A nanobody against a Deinococcus PqqD family protein

The starting design is a nanobody that lays its CDR3 loop along an exposed strand of the target, a PqqD family protein from Deinococcus. These structures and every change in binding come from a model, with nothing measured at the bench.

Target sequence: MWTADPDVLITDLQDELVLMHARSAQMYRLNDVARTIWQHLPASQETLLQALLTQYEVSPEQAGADLDRLLNELSRLEMVRRT

Starting nanobody: QVQLQESGGGSVQAGGSLRLSCVASGSISSFSSIDWYRQAPGKQRELVAGIYSSGGTRYGDFVKGRFTISRDNAKNTVYLQMDSLKPEDTAVYYCAANYAISDMISMMYWGHGTQVTVSS

A model of the two together, with the target as the first chain:
Amino acid sequence: MWTADPDVLITDLQDELVLMHARSAQMYRLNDVARTIWQHLPASQETLLQALLTQYEVSPEQAGADLDRLLNELSRLEMVRRT
Amino acid sequence: QVQLQESGGGSVQAGGSLRLSCVASGSISSFSSIDWYRQAPGKQRELVAGIYSSGGTRYGDFVKGRFTISRDNAKNTVYLQMDSLKPEDTAVYYCAANYAISDMISMMYWGHGTQVTVSS
């Protein structure tokens, strides 16, 4: 199960998603794929994978690799937590 | 550490023109994109224009060909040429720089803004 870190602040720039970590004040902009994943939180990794496969024309192998990479990056930036 | 400074704001009559500049403390070629946003009182900040390191550009729907974004790498500056200004364009204009850390996430930095006022 993946969840948003409670210290993350969200700013919509109309059609874009910007996250700010309250402790560092650093802002991050998410692309369309990453925004889709963020908006499904909280969710299991399997649920997130199915969201990608439903919305995008991508192989399960590529979607799985992209999802793993995204979740690791967000976790390293302290934007998400795994329970 | 990354610093962006906007300039060129001011007051102009409707139908007039202004050119905004954004100067970065680092090389602008290091960023994946540099954008202009604007915020009127009581409204959300919205995209005006963006320019990618590849040279591609994007514009908010309201621009309708009136504004042009460009950059000069030698001067480390991004410009926003604003023509046919309307009172609705009155806002604080912000420069923002994006540094891609992956194909899905970018670090984002903001300038302090410059006021543009268009009188009817």

Residues are numbered sequentially along each chain, not by an antibody scheme. The binder's M104, S106 and M108 pair backbone to backbone with the target's N31, R29 and M27. Binder I105 reaches into a hydrophobic patch formed by target Y28, L30, L70, L74 and L77. Around this core, binder D35, R58 and D103 form salt bridges with target R29, E16 and R69, respectively.

Mutations are always in the binder, and each trial is compared with the parent sequence, the best design up to that point.

We begin with R58K in CDR2, which leaves predicted binding about the same. The arginine bridges to target E16 while sitting near the positive R29. Lysine loses the bridge and keeps the like-charge neighbor, suggesting that this bridge contributes little. The parent sequence stays.

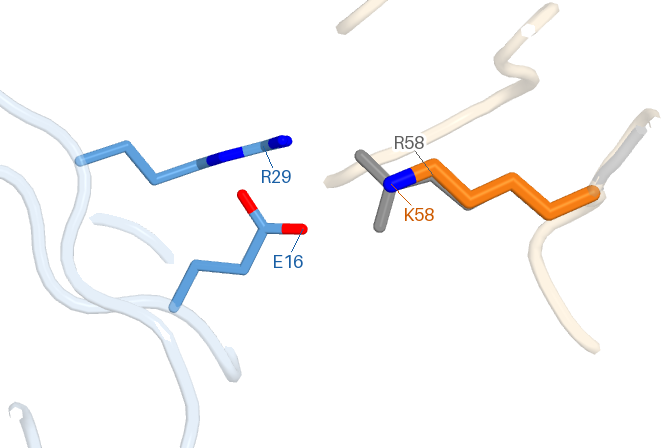
R58K beside target E16 and R29, with the old side chain in gray, the new one in orange and target residues in blue. Throughout, dashed lines are the polar contacts of just the one model drawn; some don't hold up in repeat predictions, and the text doesn't count them.

Next, N98S/S106N in CDR3 is predicted to impair binding. Serine at 98 forms a hydrogen bond to target R29, which the asparagine only grazed, and position 106 keeps its backbone pairing with R29. These contacts do not explain the loss, and the pair is dropped.

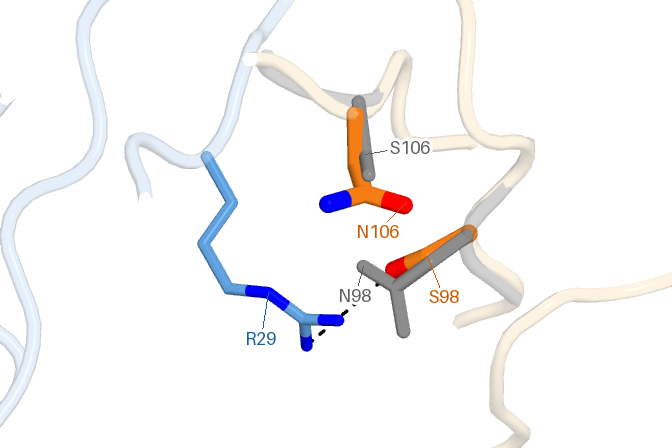
N98S and S106N around target R29.

With I101Y/M104I, computed binding goes down. Tyrosine at 101 gives up target Y28, lying against E73 and L77 and hydrogen bonding to R76. Isoleucine at 104 preserves the methionine's contacts, but binder I105 loses target L70, Y37 loses L13, and M108 loses its backbone bond to Q26. The loop may sit less well, though either mutation could be responsible.

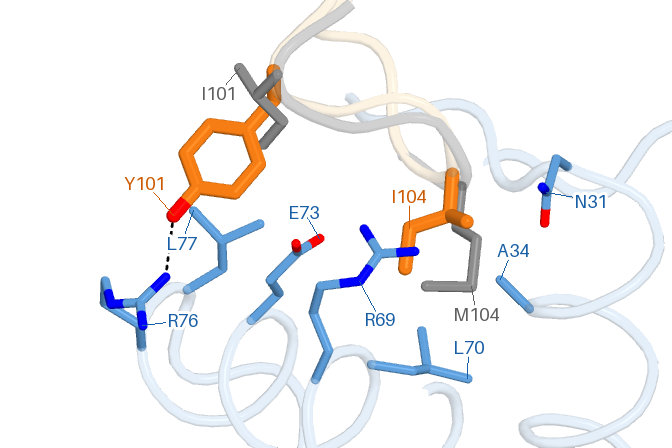
I101Y and M104I among target N31, L70, E73, R76 and L77.

Y109L makes the nanobody less likely to bind, by the model. The tyrosine, near the end of CDR3, only brushes target Q26, and leucine makes no lasting contact at all. Even a light touch from a broad ring may be useful here.

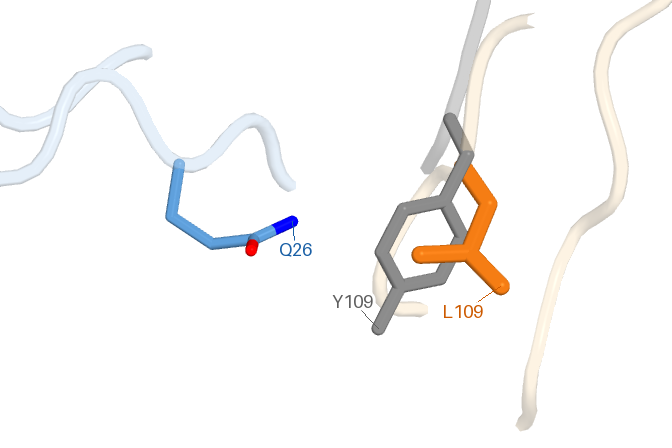
Y109L near target Q26.

I101Q is predicted to impair binding. Isoleucine rests against target Y28 and L77, whereas glutamine only skims these and their neighbors. The backbone bond from binder M108 to target Q26 also disappears. A polar amide is probably a poor cover for this hydrophobic edge.

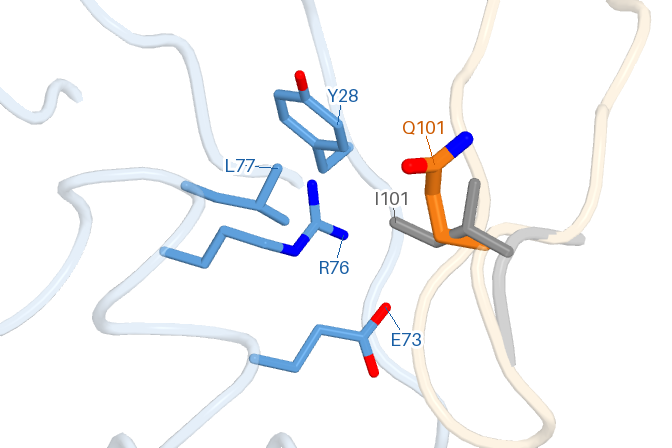
I101Q with target Y28, E73, R76 and L77.

For S102K/Y109F, computed binding goes down sharply. Serine's hydrogen bond to target E73 gives way to lysine lying against that residue without a salt bridge. Phenylalanine at 109 grazes Q26 much as tyrosine did, and binder M104 gains target V33. A positive charge near target R69 could be costly, but the two mutations are not tested apart.

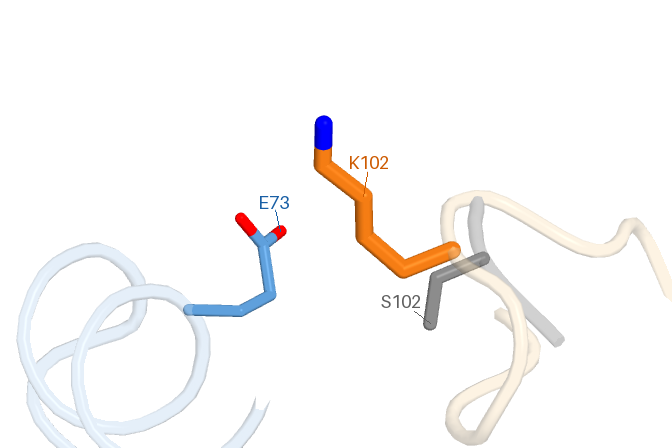
S102K beside target E73.

S106Y makes little difference to predicted binding. The backbone pairing with target R29 survives, the ring settles against that arginine, and binder N98 gains a hydrogen bond to it. There is apparently room for a large neutral side chain, but no clear reward, so serine stays.

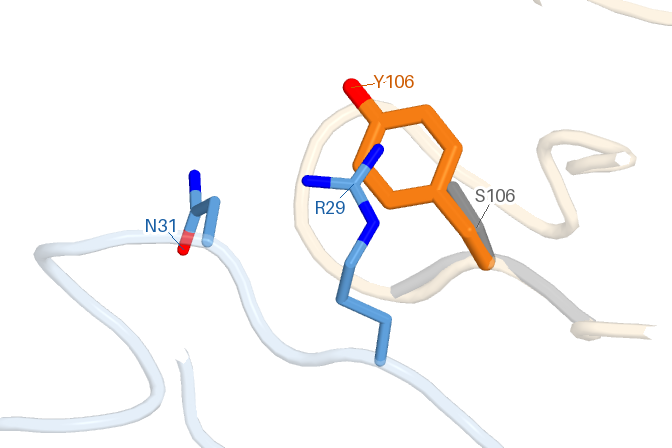
S106Y with target R29 and N31.

The S106K/Y109I design is less likely to bind, by the model. Lysine keeps the backbone pairing, and binder N98 again bonds to target R29, but isoleucine at 109 loses touch with Q26. That echoes the leucine result, although a new positive charge beside R29 may also contribute.

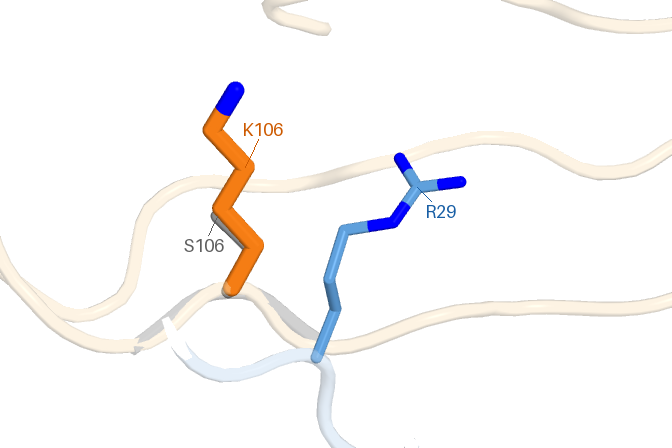
S106K next to target R29.

With Y109W, computed binding goes up. Tryptophan makes substantial contact with target Q26, where tyrosine hardly reached. Its larger ring system plausibly supplies a surface that the smaller side chains cannot. This design becomes the parent sequence.

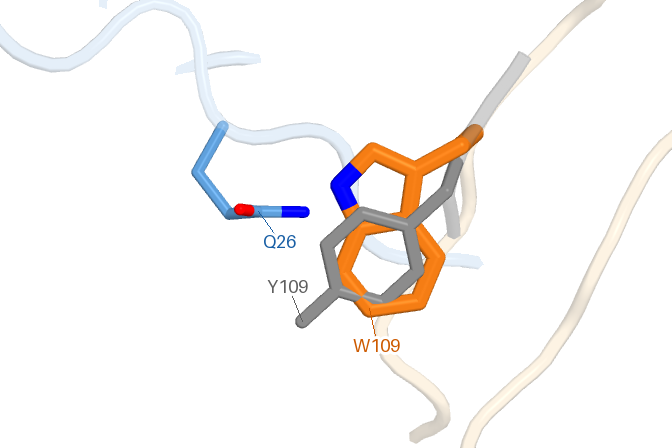
Y109W beside target Q26.

N98P is predicted to impair binding severely. Proline presses against target R29, but the framework lets go elsewhere: binder Y37 loses its hydrogen bond to target E16, and E46 loses Q14. Binder M108 also comes away from target V18. Proline restricts the backbone and lacks an amide hydrogen, so it may distort the base of CDR3.

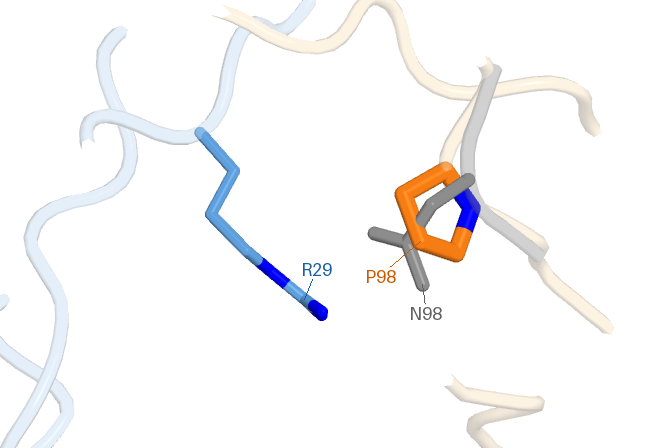
N98P near target R29.

S33E/S102D is predicted to improve binding. In CDR1, glutamate at 33 turns a glancing contact with target R29 into a salt bridge. Aspartate at 102 trades the hydrogen bond to E73 for a salt bridge with R69. Binder M104 gains target V33, while E46 loses Q14 and D103 loses its backbone bond to N31. Matching acids to arginines is the likely benefit, though neither mutation can be credited alone. Both join Y109W in the parent sequence.

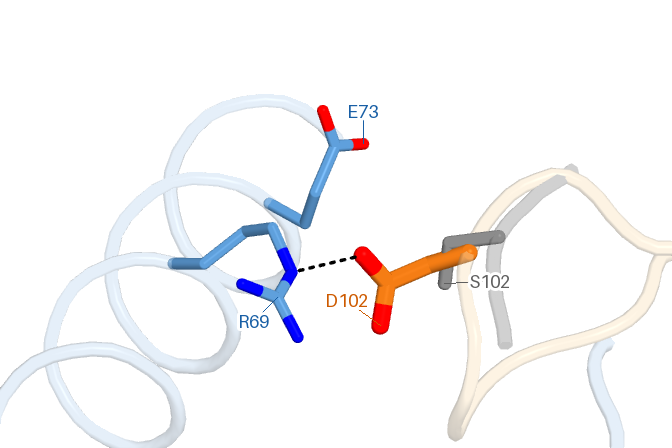
S102D with target R69 and E73.

After D103G, computed binding holds roughly steady. Glycine removes a salt bridge to target R69 and only brushes N31. The neighboring binder D102 may be enough to satisfy that arginine. With no gain, the parent sequence keeps D103.

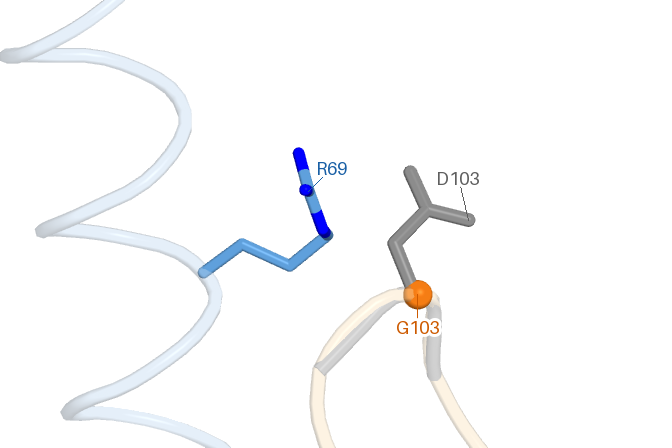
D103G beside target R69.

I105L leaves the nanobody about as likely to bind, by the model. Leucine retains target Y28 and L74 but loses L30 and L70. The patch seems to tolerate a differently branched aliphatic side chain of the same size. Isoleucine is retained.

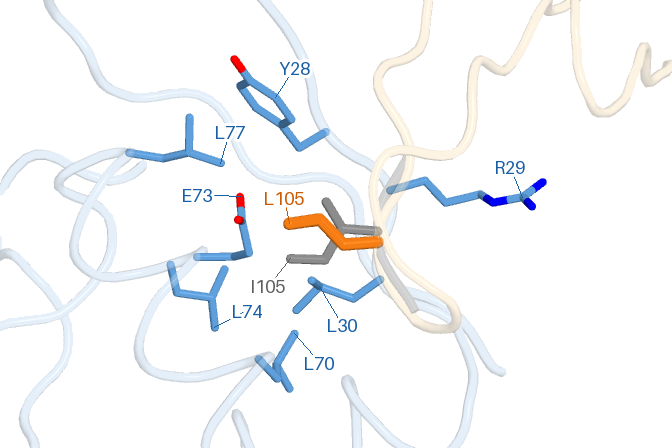
I105L among target Y28, L30, L70 and L74.

With I101F/I105W, computed binding falls a long way. Phenylalanine at 101 loses target Y28 and finds no stable partner. Tryptophan at 105 keeps Y28 but exchanges L30, L70 and L74 for E73 and L77, and binder M104 loses target V33. The rings may be too bulky to seat here, though their separate costs are unknown.

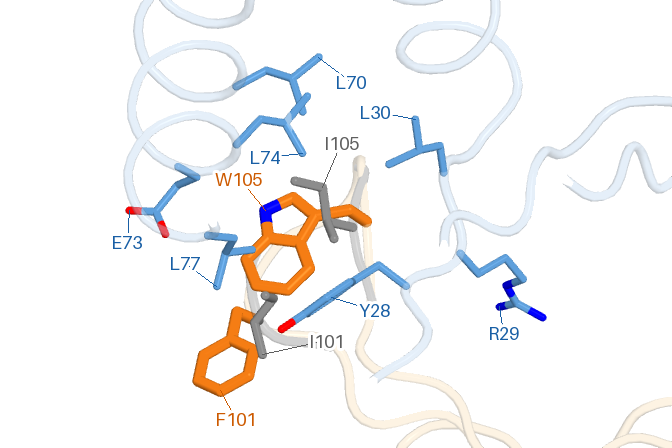
I101F and I105W with target Y28, L30, L70, E73, L74 and L77.

M108D is predicted to impair binding. Aspartate keeps the backbone bonds to target Q26 and M27 and adds a salt bridge with R29, but gives up the methionine's contact with V18. Meanwhile binder E33 and N98 lose their bonds to R29, and Y37 switches from target E16 to R29. The new acid seems to displace existing partners while sacrificing hydrophobic contact.

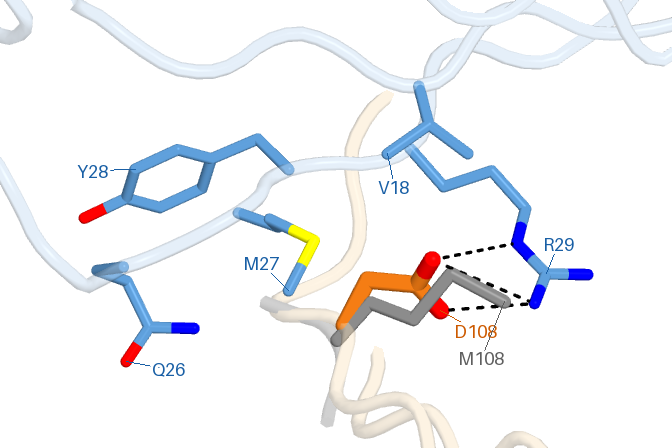
M108D among target V18, Q26, M27, Y28 and R29.

D102F leaves computed binding essentially level. The ring lies against target R69, L70 and E73, while the salt bridges from binder positions 102 and 103 to R69 vanish. D103 regains its backbone bond to target N31. The added contact surface may offset the lost charge pairing, and the parent sequence is unchanged.

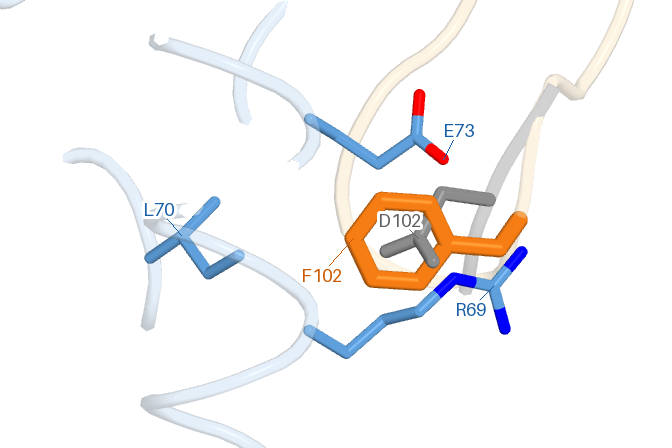
D102F beside target R69, L70 and E73.

R58T/S106R makes the nanobody far less likely to bind, by the model. Threonine at 58 loses the bridge to target E16 and leaves the interface. Arginine at 106 keeps the backbone pairing but puts a positive charge next to target R29, and binder M104 loses target V33. Since R58K shed the same bridge at little cost, repulsion at 106 is a reasonable suspect, but neither mutation is isolated.

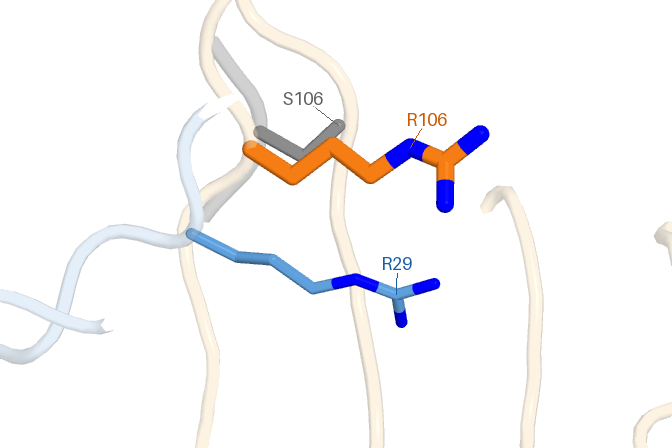
S106R next to target R29.

The best design overall is S33E/S102D/Y109W. It has a confidently modelled interface and is predicted to bind much better than the start.

Final nanobody: QVQLQESGGGSVQAGGSLRLSCVASGSISSFSEIDWYRQAPGKQRELVAGIYSSGGTRYGDFVKGRFTISRDNAKNTVYLQMDSLKPEDTAVYYCAANYAIDDMISMMWWGHGTQVTVSS

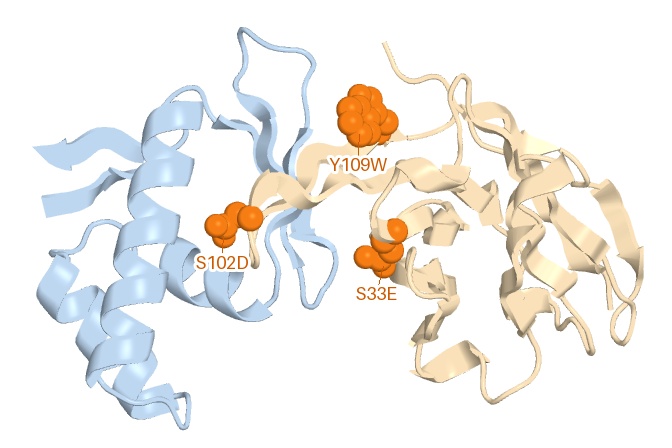
The final complex, with the target in pale blue, the binder in pale orange and the side chains at S33E, S102D and Y109W as orange spheres.

So what does this target want? The predictions favor a CDR3 that pairs its backbone with target M27, R29 and N31 and supports that pairing with hydrophobic side chains. In the binder, that means isoleucine at 101, isoleucine or leucine at 105, methionine at 108, and tryptophan at 109 against target Q26. Framework residues Y37, R45 and W110 cover target L13 in the final model.

Around that core, the predictions favor acids at binder 33 and 35 facing target R29, and at 102 facing R69, although phenylalanine serves about as well at 102. The salt bridges from binder 58 and 103 each appear dispensable. The predictions argue against proline at 98, glutamine at 101, aspartate at 108 and leucine at 109. More tentatively, because these mutations come only in pairs, they also discourage bulky rings at 101 and 105 and positive charges at 102 and 106, close to the target's arginines.